How can a small helical protein cover a surface where greasy side chains lie among charged ones? It has to shield the hydrophobic patches from water while leaving nearby charges either solvated or paired. That was the problem posed to a 94-residue minibinder by a site on D-3-phosphoglycerate dehydrogenase from Klebsiella. All structures and binding outcomes described here were predicted by computation, and none was measured.

The target sequence: MKCLAIADLFINAAMMDAGLKALKDKGITVEVREWSHESIEKLQEDNLLVEQQGSEAVALPAALLQGAEEVEILIVQFAPVNAAVFDKLPKLKYVGVLRGGIENVNQAEAKARGVEVMNTPGRNARSVAEFTVGMILAEMRNIARSHDALRDKFLAQRES

The starting binder: GLSYEEIVELAKILFELAKDKGKEGEQFFKEAVEALGIDNPNIVELAMEYVKKIFETDDEKEREKYIRTLAWIIKQAEGISFEELFEQLERKLL

Folding the sequences together gives this model.
Amino acid sequence: MKCLAIADLFINAAMMDAGLKALKDKGITVEVREWSHESIEKLQEDNLLVEQQGSEAVALPAALLQGAEEVEILIVQFAPVNAAVFDKLPKLKYVGVLRGGIENVNQAEAKARGVEVMNTPGRNARSVAEFTVGMILAEMRNIARSHDALRDKFLAQRES
Amino acid sequence: GLSYEEIVELAKILFELAKDKGKEGEQFFKEAVEALGIDNPNIVELAMEYVKKIFETDDEKEREKYIRTLAWIIKQAEGISFEELFEQLERKLL
């Protein structure tokens, strides 16, 4: 069984390789390729376009799929998985998305081709608690004392 | 949880508190971001690059853009779980 992972500036090739070790340990061949952007801001722009217009609004460079006809598992974070991508991967069975959102996958095309899509939900509650700790540290150094509204907002969210 | 726009507003407030404190203010902003507990070193490095950009620029429009990108980095970091993805795939590959 063959897996292709499309890294980006957010999940780079080293992170994809290390994070997918469990698949390799199960005997799955894992290849990592990179969808390049000039900056994280350019990646963010593509993501916003996909969120606004859907998975067909941004094209994955065809070179990233060259020679990938035997791929059965595709792992992405932001890379679009649209009709052109499905056309290049005739043996694809699974798409894994390392995000809470899946708007970068053309789900109608996935369904029509019998491709199963799975993703990883966000963990918002932990991030709120940890940001609250950062604001408490700022308060301890008297940085936030003139901005009681910010402190009160964090404390109220924690209590509710 | 905090929405993307709520993270943007908190980052703006934190910058306003820190902007006239020189290197000490930038350091406190970095410590607040570290307290988020993002466990991916690449993502932490990206976030810290944007904290530096926020404090280096004198252009208000450019700073707003960097703050929004920092908030986006923070928000997107929450969804990365290779373990959760592997558990789902393993159930299918039996």

In each trial, a script applied mutations to the best design so far, the incumbent. They were carried forward only if the variant scored above it.

Trial 1 combined I43A, R68Y, A77S and E84Y, and scored about level with the starting design. The smaller Ala43 still reached the target's Phe10, and binder positions 68 and 77 only grazed the surface before and after. Tyr84 lay against the target's Thr120 and Pro121 as the glutamate had, so these contacts apparently did not require a charge.

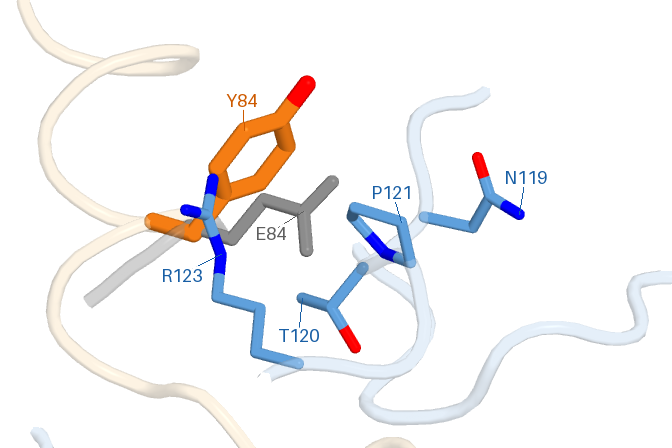
E84Y beside target Thr120 and Pro121, with the old side chain in gray, the new one in orange and target residues in blue. Each close-up shows one of several predicted models, with close polar atoms joined by dashes; the text counts only contacts that most of the models share.

Trial 2, S81R with K92D, was disfavored by the calculation. The binder's Lys92 had formed a salt bridge with the target's Glu116, and aspartate replaced that attraction with two neighboring negative charges. Arg81 kept the serine's contact with target Thr120 but also lay against the positively charged Arg123. Repulsion at either place could have contributed.

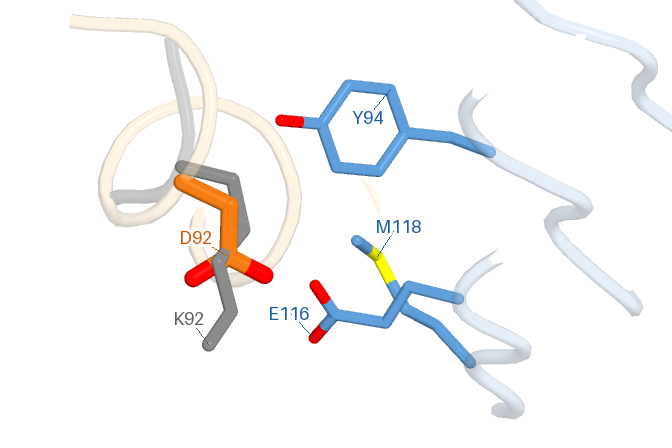
K92D with the target's Tyr94, Glu116 and Met118.

Trial 3 paired A77G with F82K and scored far below the incumbent. The binder's Phe82 had nestled among the target's Met16, Gly19, Leu20 and Leu98, whereas lysine touched only Leu98, and the binder shifted on the surface. Placing a charge in such a nonpolar hollow was probably costly. Gly77 gave up only a glancing contact, although glycine can also loosen a helix.

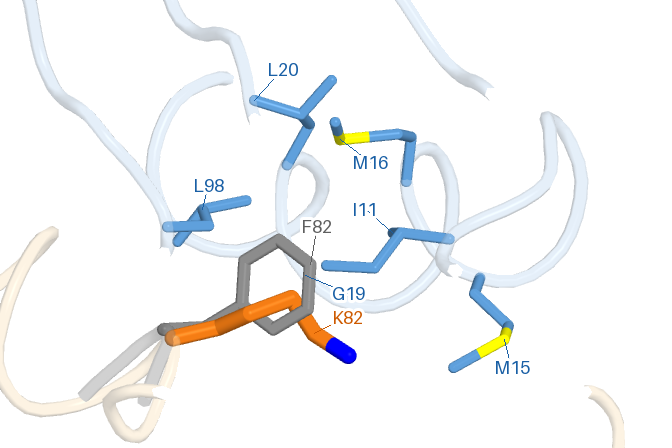
F82K among target residues Met16, Gly19, Leu20 and Leu98.

In trial 4, K65E and Q88M were disfavored. Reversing the charge at binder position 65 removed a salt bridge to the target's Glu41. Met88 still rested on target Met118 but could not reproduce the glutamine's hydrogen bond to the backbone of Asn119. Hydrogen bonds from the binder's Asn42 and Trp72 also disappeared, so the cost could not be assigned to one loss.

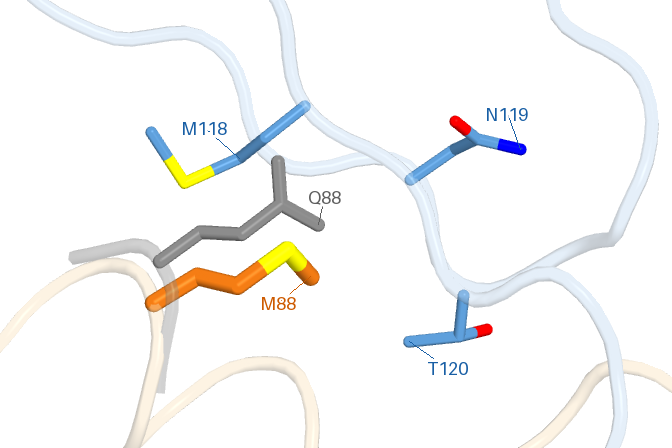
Q88M beside the target's Met118, Asn119 and Thr120.

Trial 5 introduced L10F and W72F, and the calculation was indifferent. The binder's Trp72 had spanned the target's Phe10, Ile40, Leu43, Gln44, Asn47 and Phe78. Phenylalanine kept most of this packing, losing Leu43 and a hydrogen bond to Asn47, which suggested that a smaller aromatic ring could do much the same job. Binder position 10 traded target Phe131 for Val133.

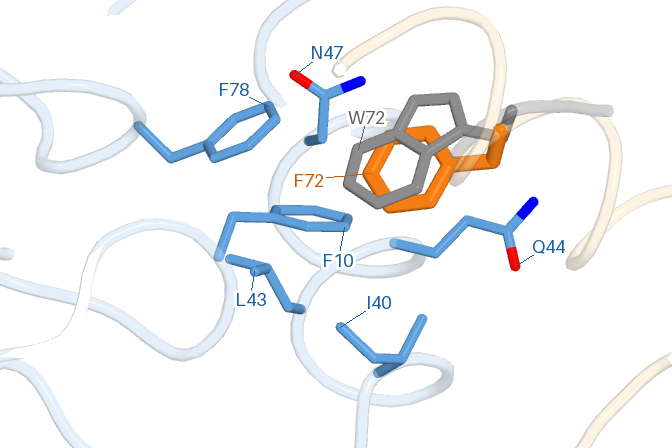
W72F with target Phe10, Ile40, Leu43, Gln44, Asn47 and Phe78.

Trial 6 brought together L10D, A35S, L36V and E78Q, and scored above the incumbent. The binder's Asp10 retained the leucine's contact with target Phe131 and added a hydrogen bond to Thr132 and a salt bridge to Arg158. Ser35 settled against target Gly134, while Val36 stayed on Phe131. Binder position 78 moved its backbone hydrogen bond from target Arg123 to Asn124 and gained packing on Val128. The added polar pairing and packing may both have helped. All four mutations were carried forward.

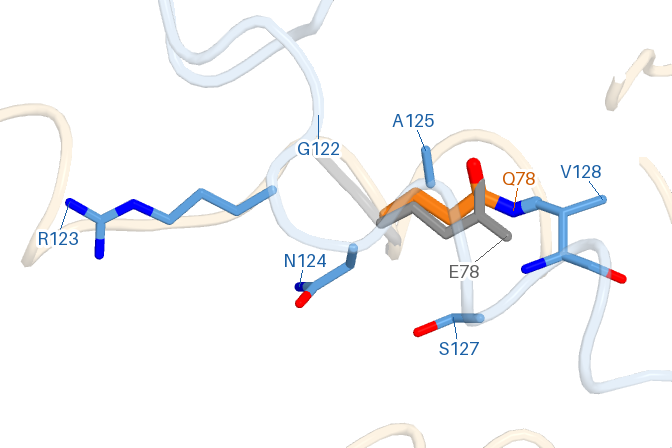
E78Q near the target's Arg123, Asn124 and Val128.

Trial 7, I13Y with F28L, roughly tied with the new incumbent. Tyr13 kept the isoleucine's contact with target Phe154, left Gln157 and formed a hydrogen bond to Glu139. Binder position 28 moved from target Glu139 to Ala138 and Asn142. A new hydrogen bond often just replaces one made to water, which may be why this exchange brought no clear gain.

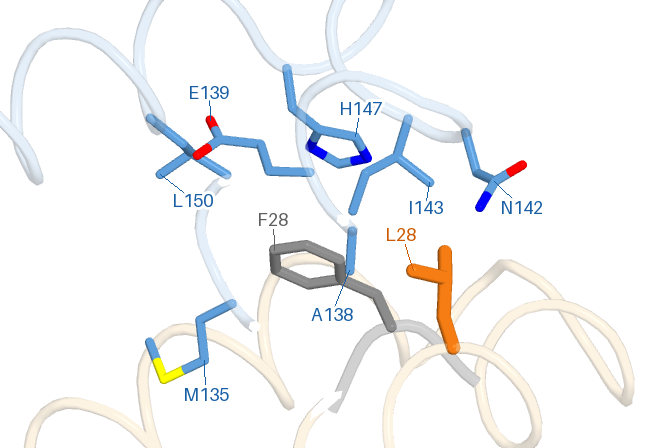
F28L with target residues Ala138, Glu139, Asn142 and Ile143.

In trial 8, N40H and Q88F were favored by the calculation. His40 touched the target's Met15, as the asparagine had. Phe88 gave up the glutamine's hydrogen bond to the backbone of target Asn119 but extended its packing from Met118 to Tyr94 and Glu116. A ring laid beside tyrosine and methionine offered a plausible explanation, although His40 could have shared the credit. Both mutations entered the incumbent.

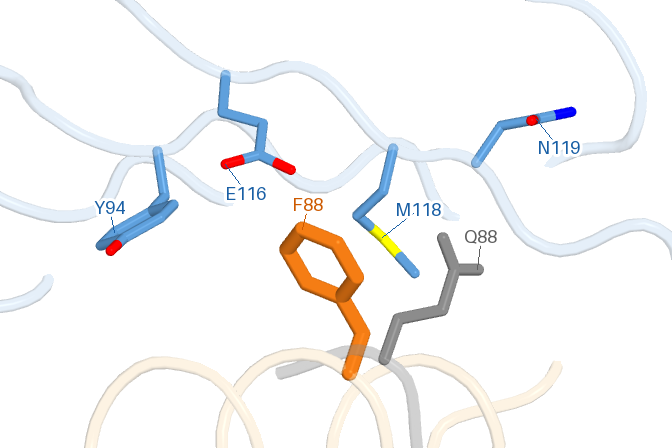
Q88F beside the target's Tyr94, Glu116, Met118 and Asn119.

Trial 9 combined F28L, Q78E, F88Q and L93I, and made no appreciable difference. Returning to Gln88 exchanged the ring's wider packing for the old hydrogen bond. Meanwhile Ile93 added target Tyr94 to its contact with Met1, Glu78 settled on target Ala125, and Leu28 kept target Ile143 but left Glu139. Gains may have offset losses, or Phe88 may have mattered only modestly.

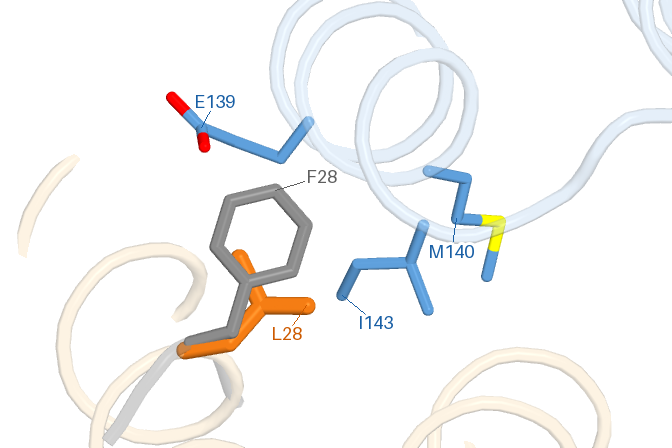
F28L next to target Glu139, Met140 and Ile143.

Trial 10, W72L with E90M, was strongly disfavored. Of the tryptophan's broad footprint on the target, leucine retained only Phe10 and Gln44. Since phenylalanine had been tolerated here in trial 5, a wide, flat face seemed more useful than hydrophobicity alone. Met90 also reduced a salt bridge with the target's Lys26 to simple packing, a second possible cost.

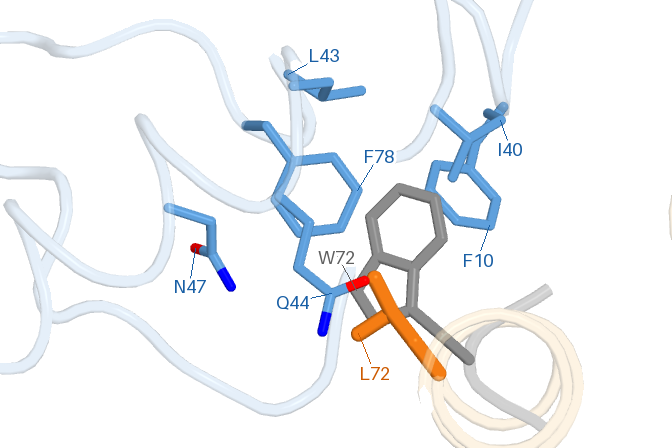
W72L amid the target's Phe10, Ile40, Leu43, Gln44, Asn47 and Phe78.

Trial 11 made L2F and I80L, and scored about even with the incumbent. Leu80 met the same target residues as isoleucine, namely Phe10, Ile11 and Met15, as might be expected of an isomer. Phe2 reached target Ala125 and Val128, where the leucine had made no lasting contact. Any benefit may have been canceled by the loss of salt bridges from the binder's Glu84 and Glu87 to target Arg123.

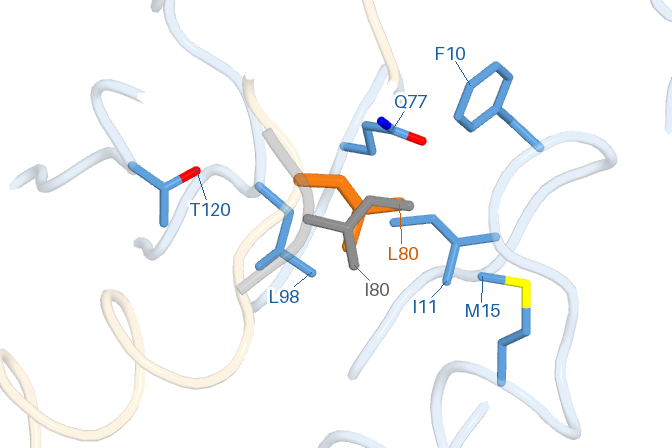
I80L with target Phe10, Ile11 and Met15.

In trial 12, E84I and E87W scored far below the incumbent. Both glutamates had paired with the target's Arg123, and Glu84 had also hydrogen-bonded to the backbone of target Gly122. Ile84 touched only target Pro121, and Trp87 found no stable partner. Stripping the polar partners from this target loop probably hurt. The salt bridges alone were an incomplete explanation, however, because trial 11 had lost both without a net penalty.

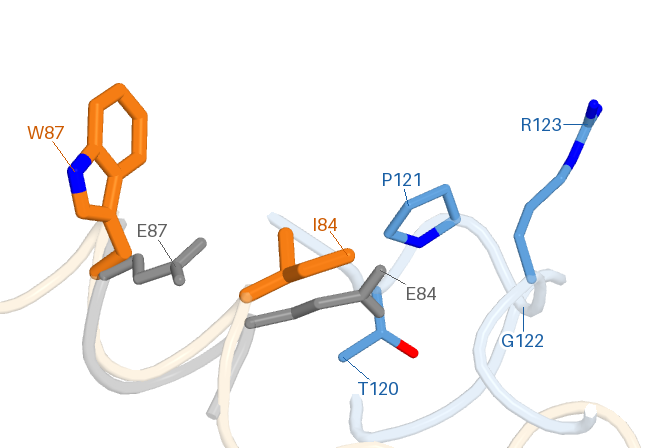
E84I and E87W beside the target's Thr120, Pro121, Gly122 and Arg123.

Trial 13 paired S35R with F82V and was heavily disfavored. Valine lost the phenylalanine's contacts with target Met15, Met16, Gly19, Leu20 and Leu98, touching Ile11 instead. It was presumably too short to fill the hollow, and its branched shape is also less suited to a helix. Arg35 gained a salt bridge to target Glu139 where serine had only brushed the surface, but this did not rescue the variant.

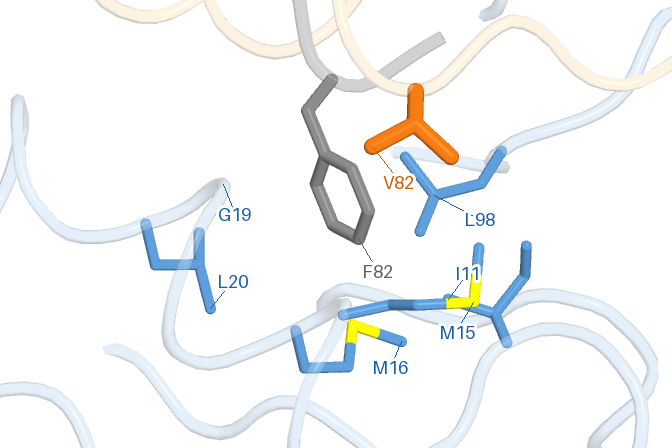
F82V with target Ile11, Met15, Met16, Gly19, Leu20 and Leu98.

Trial 14, Y50M with W72Q, scored below the incumbent. Gln72 contacted only the target's Gln44, abandoning the aromatic and aliphatic side chains around it. Met50 preserved the tyrosine's packing on target Ile40 and Glu41 but lost its hydrogen bond to the latter. A new salt bridge from binder Lys53 to Glu41 may have softened the loss. Because the accompanying mutations differed, the milder result than in trial 10 did not establish that glutamine was preferable to leucine.

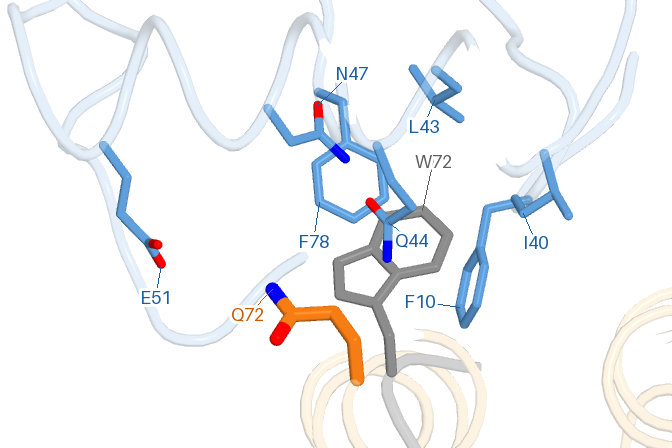
W72Q among target residues Phe10, Ile40, Gln44, Asn47 and Phe78.

Trial 15 introduced F28L and Q76E, which the calculation favored. Glu76 kept the glutamine's packing on target Phe10 and Phe78 and added a salt bridge to Arg99, apparently outweighing its closeness to the target's Glu51. The binder's Gly79 also formed a backbone hydrogen bond with Arg99. Leu28 lost its hold on the target, while binder Glu31 paired with target Arg141. F28L had twice appeared in neutral variants, making Glu76 the likelier contributor without proving it. Both mutations were kept.

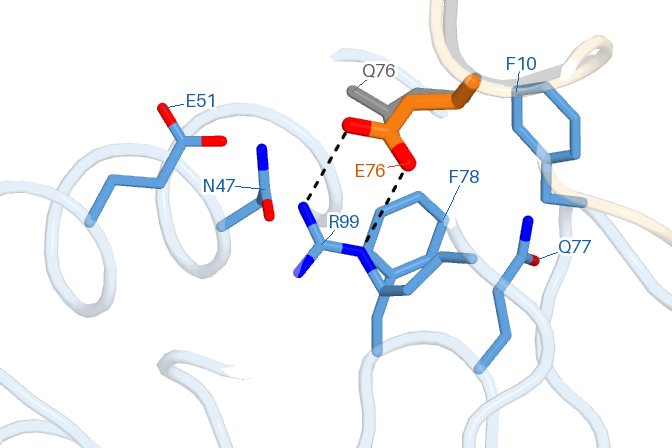
Q76E with the target's Phe10, Glu51, Phe78 and Arg99.

In trial 16, F82L and E84K scored far below the incumbent. Although leucine is hydrophobic, it reached only target Leu98 in the hollow that phenylalanine had filled. Lys84 kept target Pro121, lost Thr120 and Arg123, and brought a positive charge toward an arginine-bearing loop. Poor filling and mismatched charge could each have contributed.

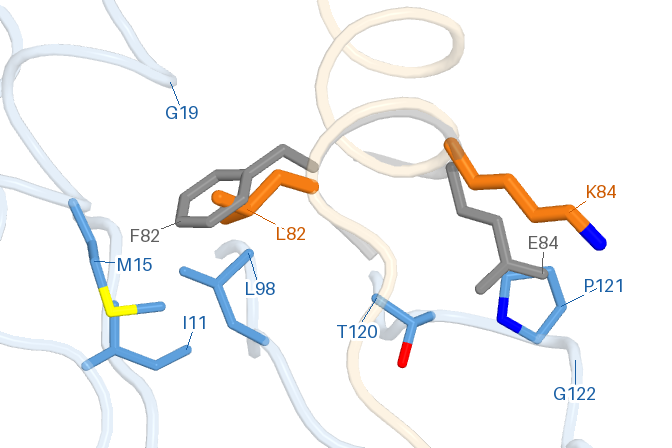
F82L and E84K near target Met15, Gly19, Leu98, Thr120 and Pro121.

Trial 17 restored two starting residues through E76Q and F88Q, and was disfavored. Gln76 still lay on target Phe10 and Phe78, but the salt bridge and the neighboring backbone hydrogen bond to Arg99 were gone. Gln88 again traded packing on target Tyr94 for a hydrogen bond to Asn119. Since F88Q had been tolerated in trial 9, the result supported a role for Glu76, though binder Lys65 also lost its salt bridge.

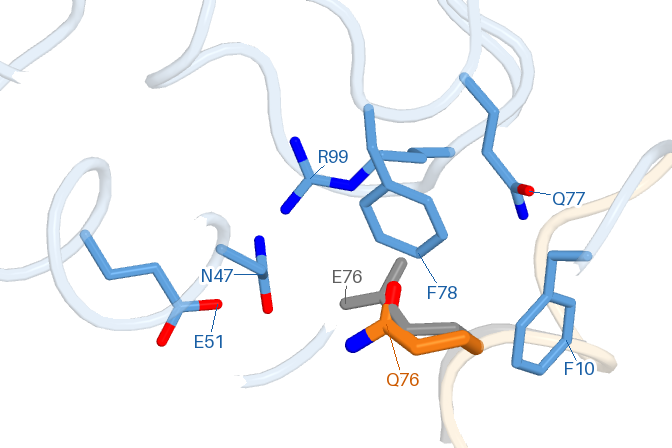
E76Q beside target Phe10, Glu51, Phe78 and Arg99.

The best design overall came from trial 15. It carried L10D, F28L, A35S, L36V, N40H, Q76E, E78Q and Q88F, scored far above the starting binder, and had a confidently predicted interface.

Its sequence: GLSYEEIVEDAKILFELAKDKGKEGEQLFKEAVESVGIDHPNIVELAMEYVKKIFETDDEKEREKYIRTLAWIIKEAQGISFEELFEFLERKLL

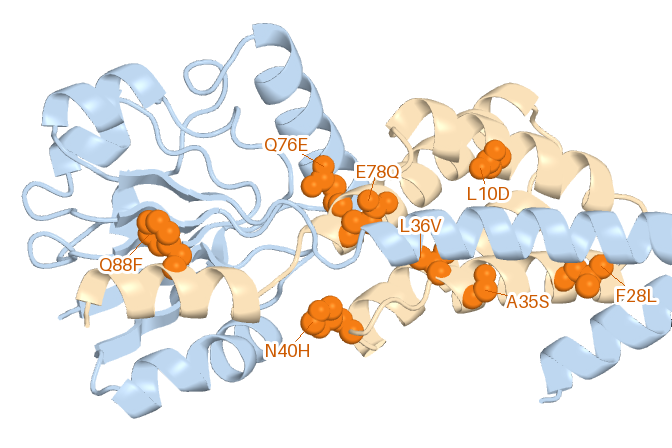
The final complex, with the target in pale blue, the binder in pale orange and side chains that differ from the start as orange spheres.

Although mutations were always tested in combination, the predictions consistently favored two aromatic anchors on the binder. Position 82 did best with phenylalanine, which filled the hollow formed by the target's Met15, Met16, Gly19, Leu20 and Leu98. Position 72 suited tryptophan or phenylalanine, spread across target Phe10, Ile40 and Phe78. Isoleucine or leucine served at binder position 80, while Leu85, Phe86 and Leu89, never varied, extended the hydrophobic face. Phenylalanine at 88 was a plausible but less certain asset.

Around this core, the predictions favored complementary charges: binder Glu76 facing target Arg99, Glu84 and Glu87 near target Arg123, Glu90 beside target Lys26, and Lys65 and Lys92 opposite target Glu41 and Glu116, respectively. Binder positions 10 and 28 were more permissive, and their contacts varied between models. The changes to avoid, by these calculations, were smaller nonaromatic or charged replacements for the anchors, reversals of paired charges, and hydrophobic substitutes for the salt-bridging glutamates.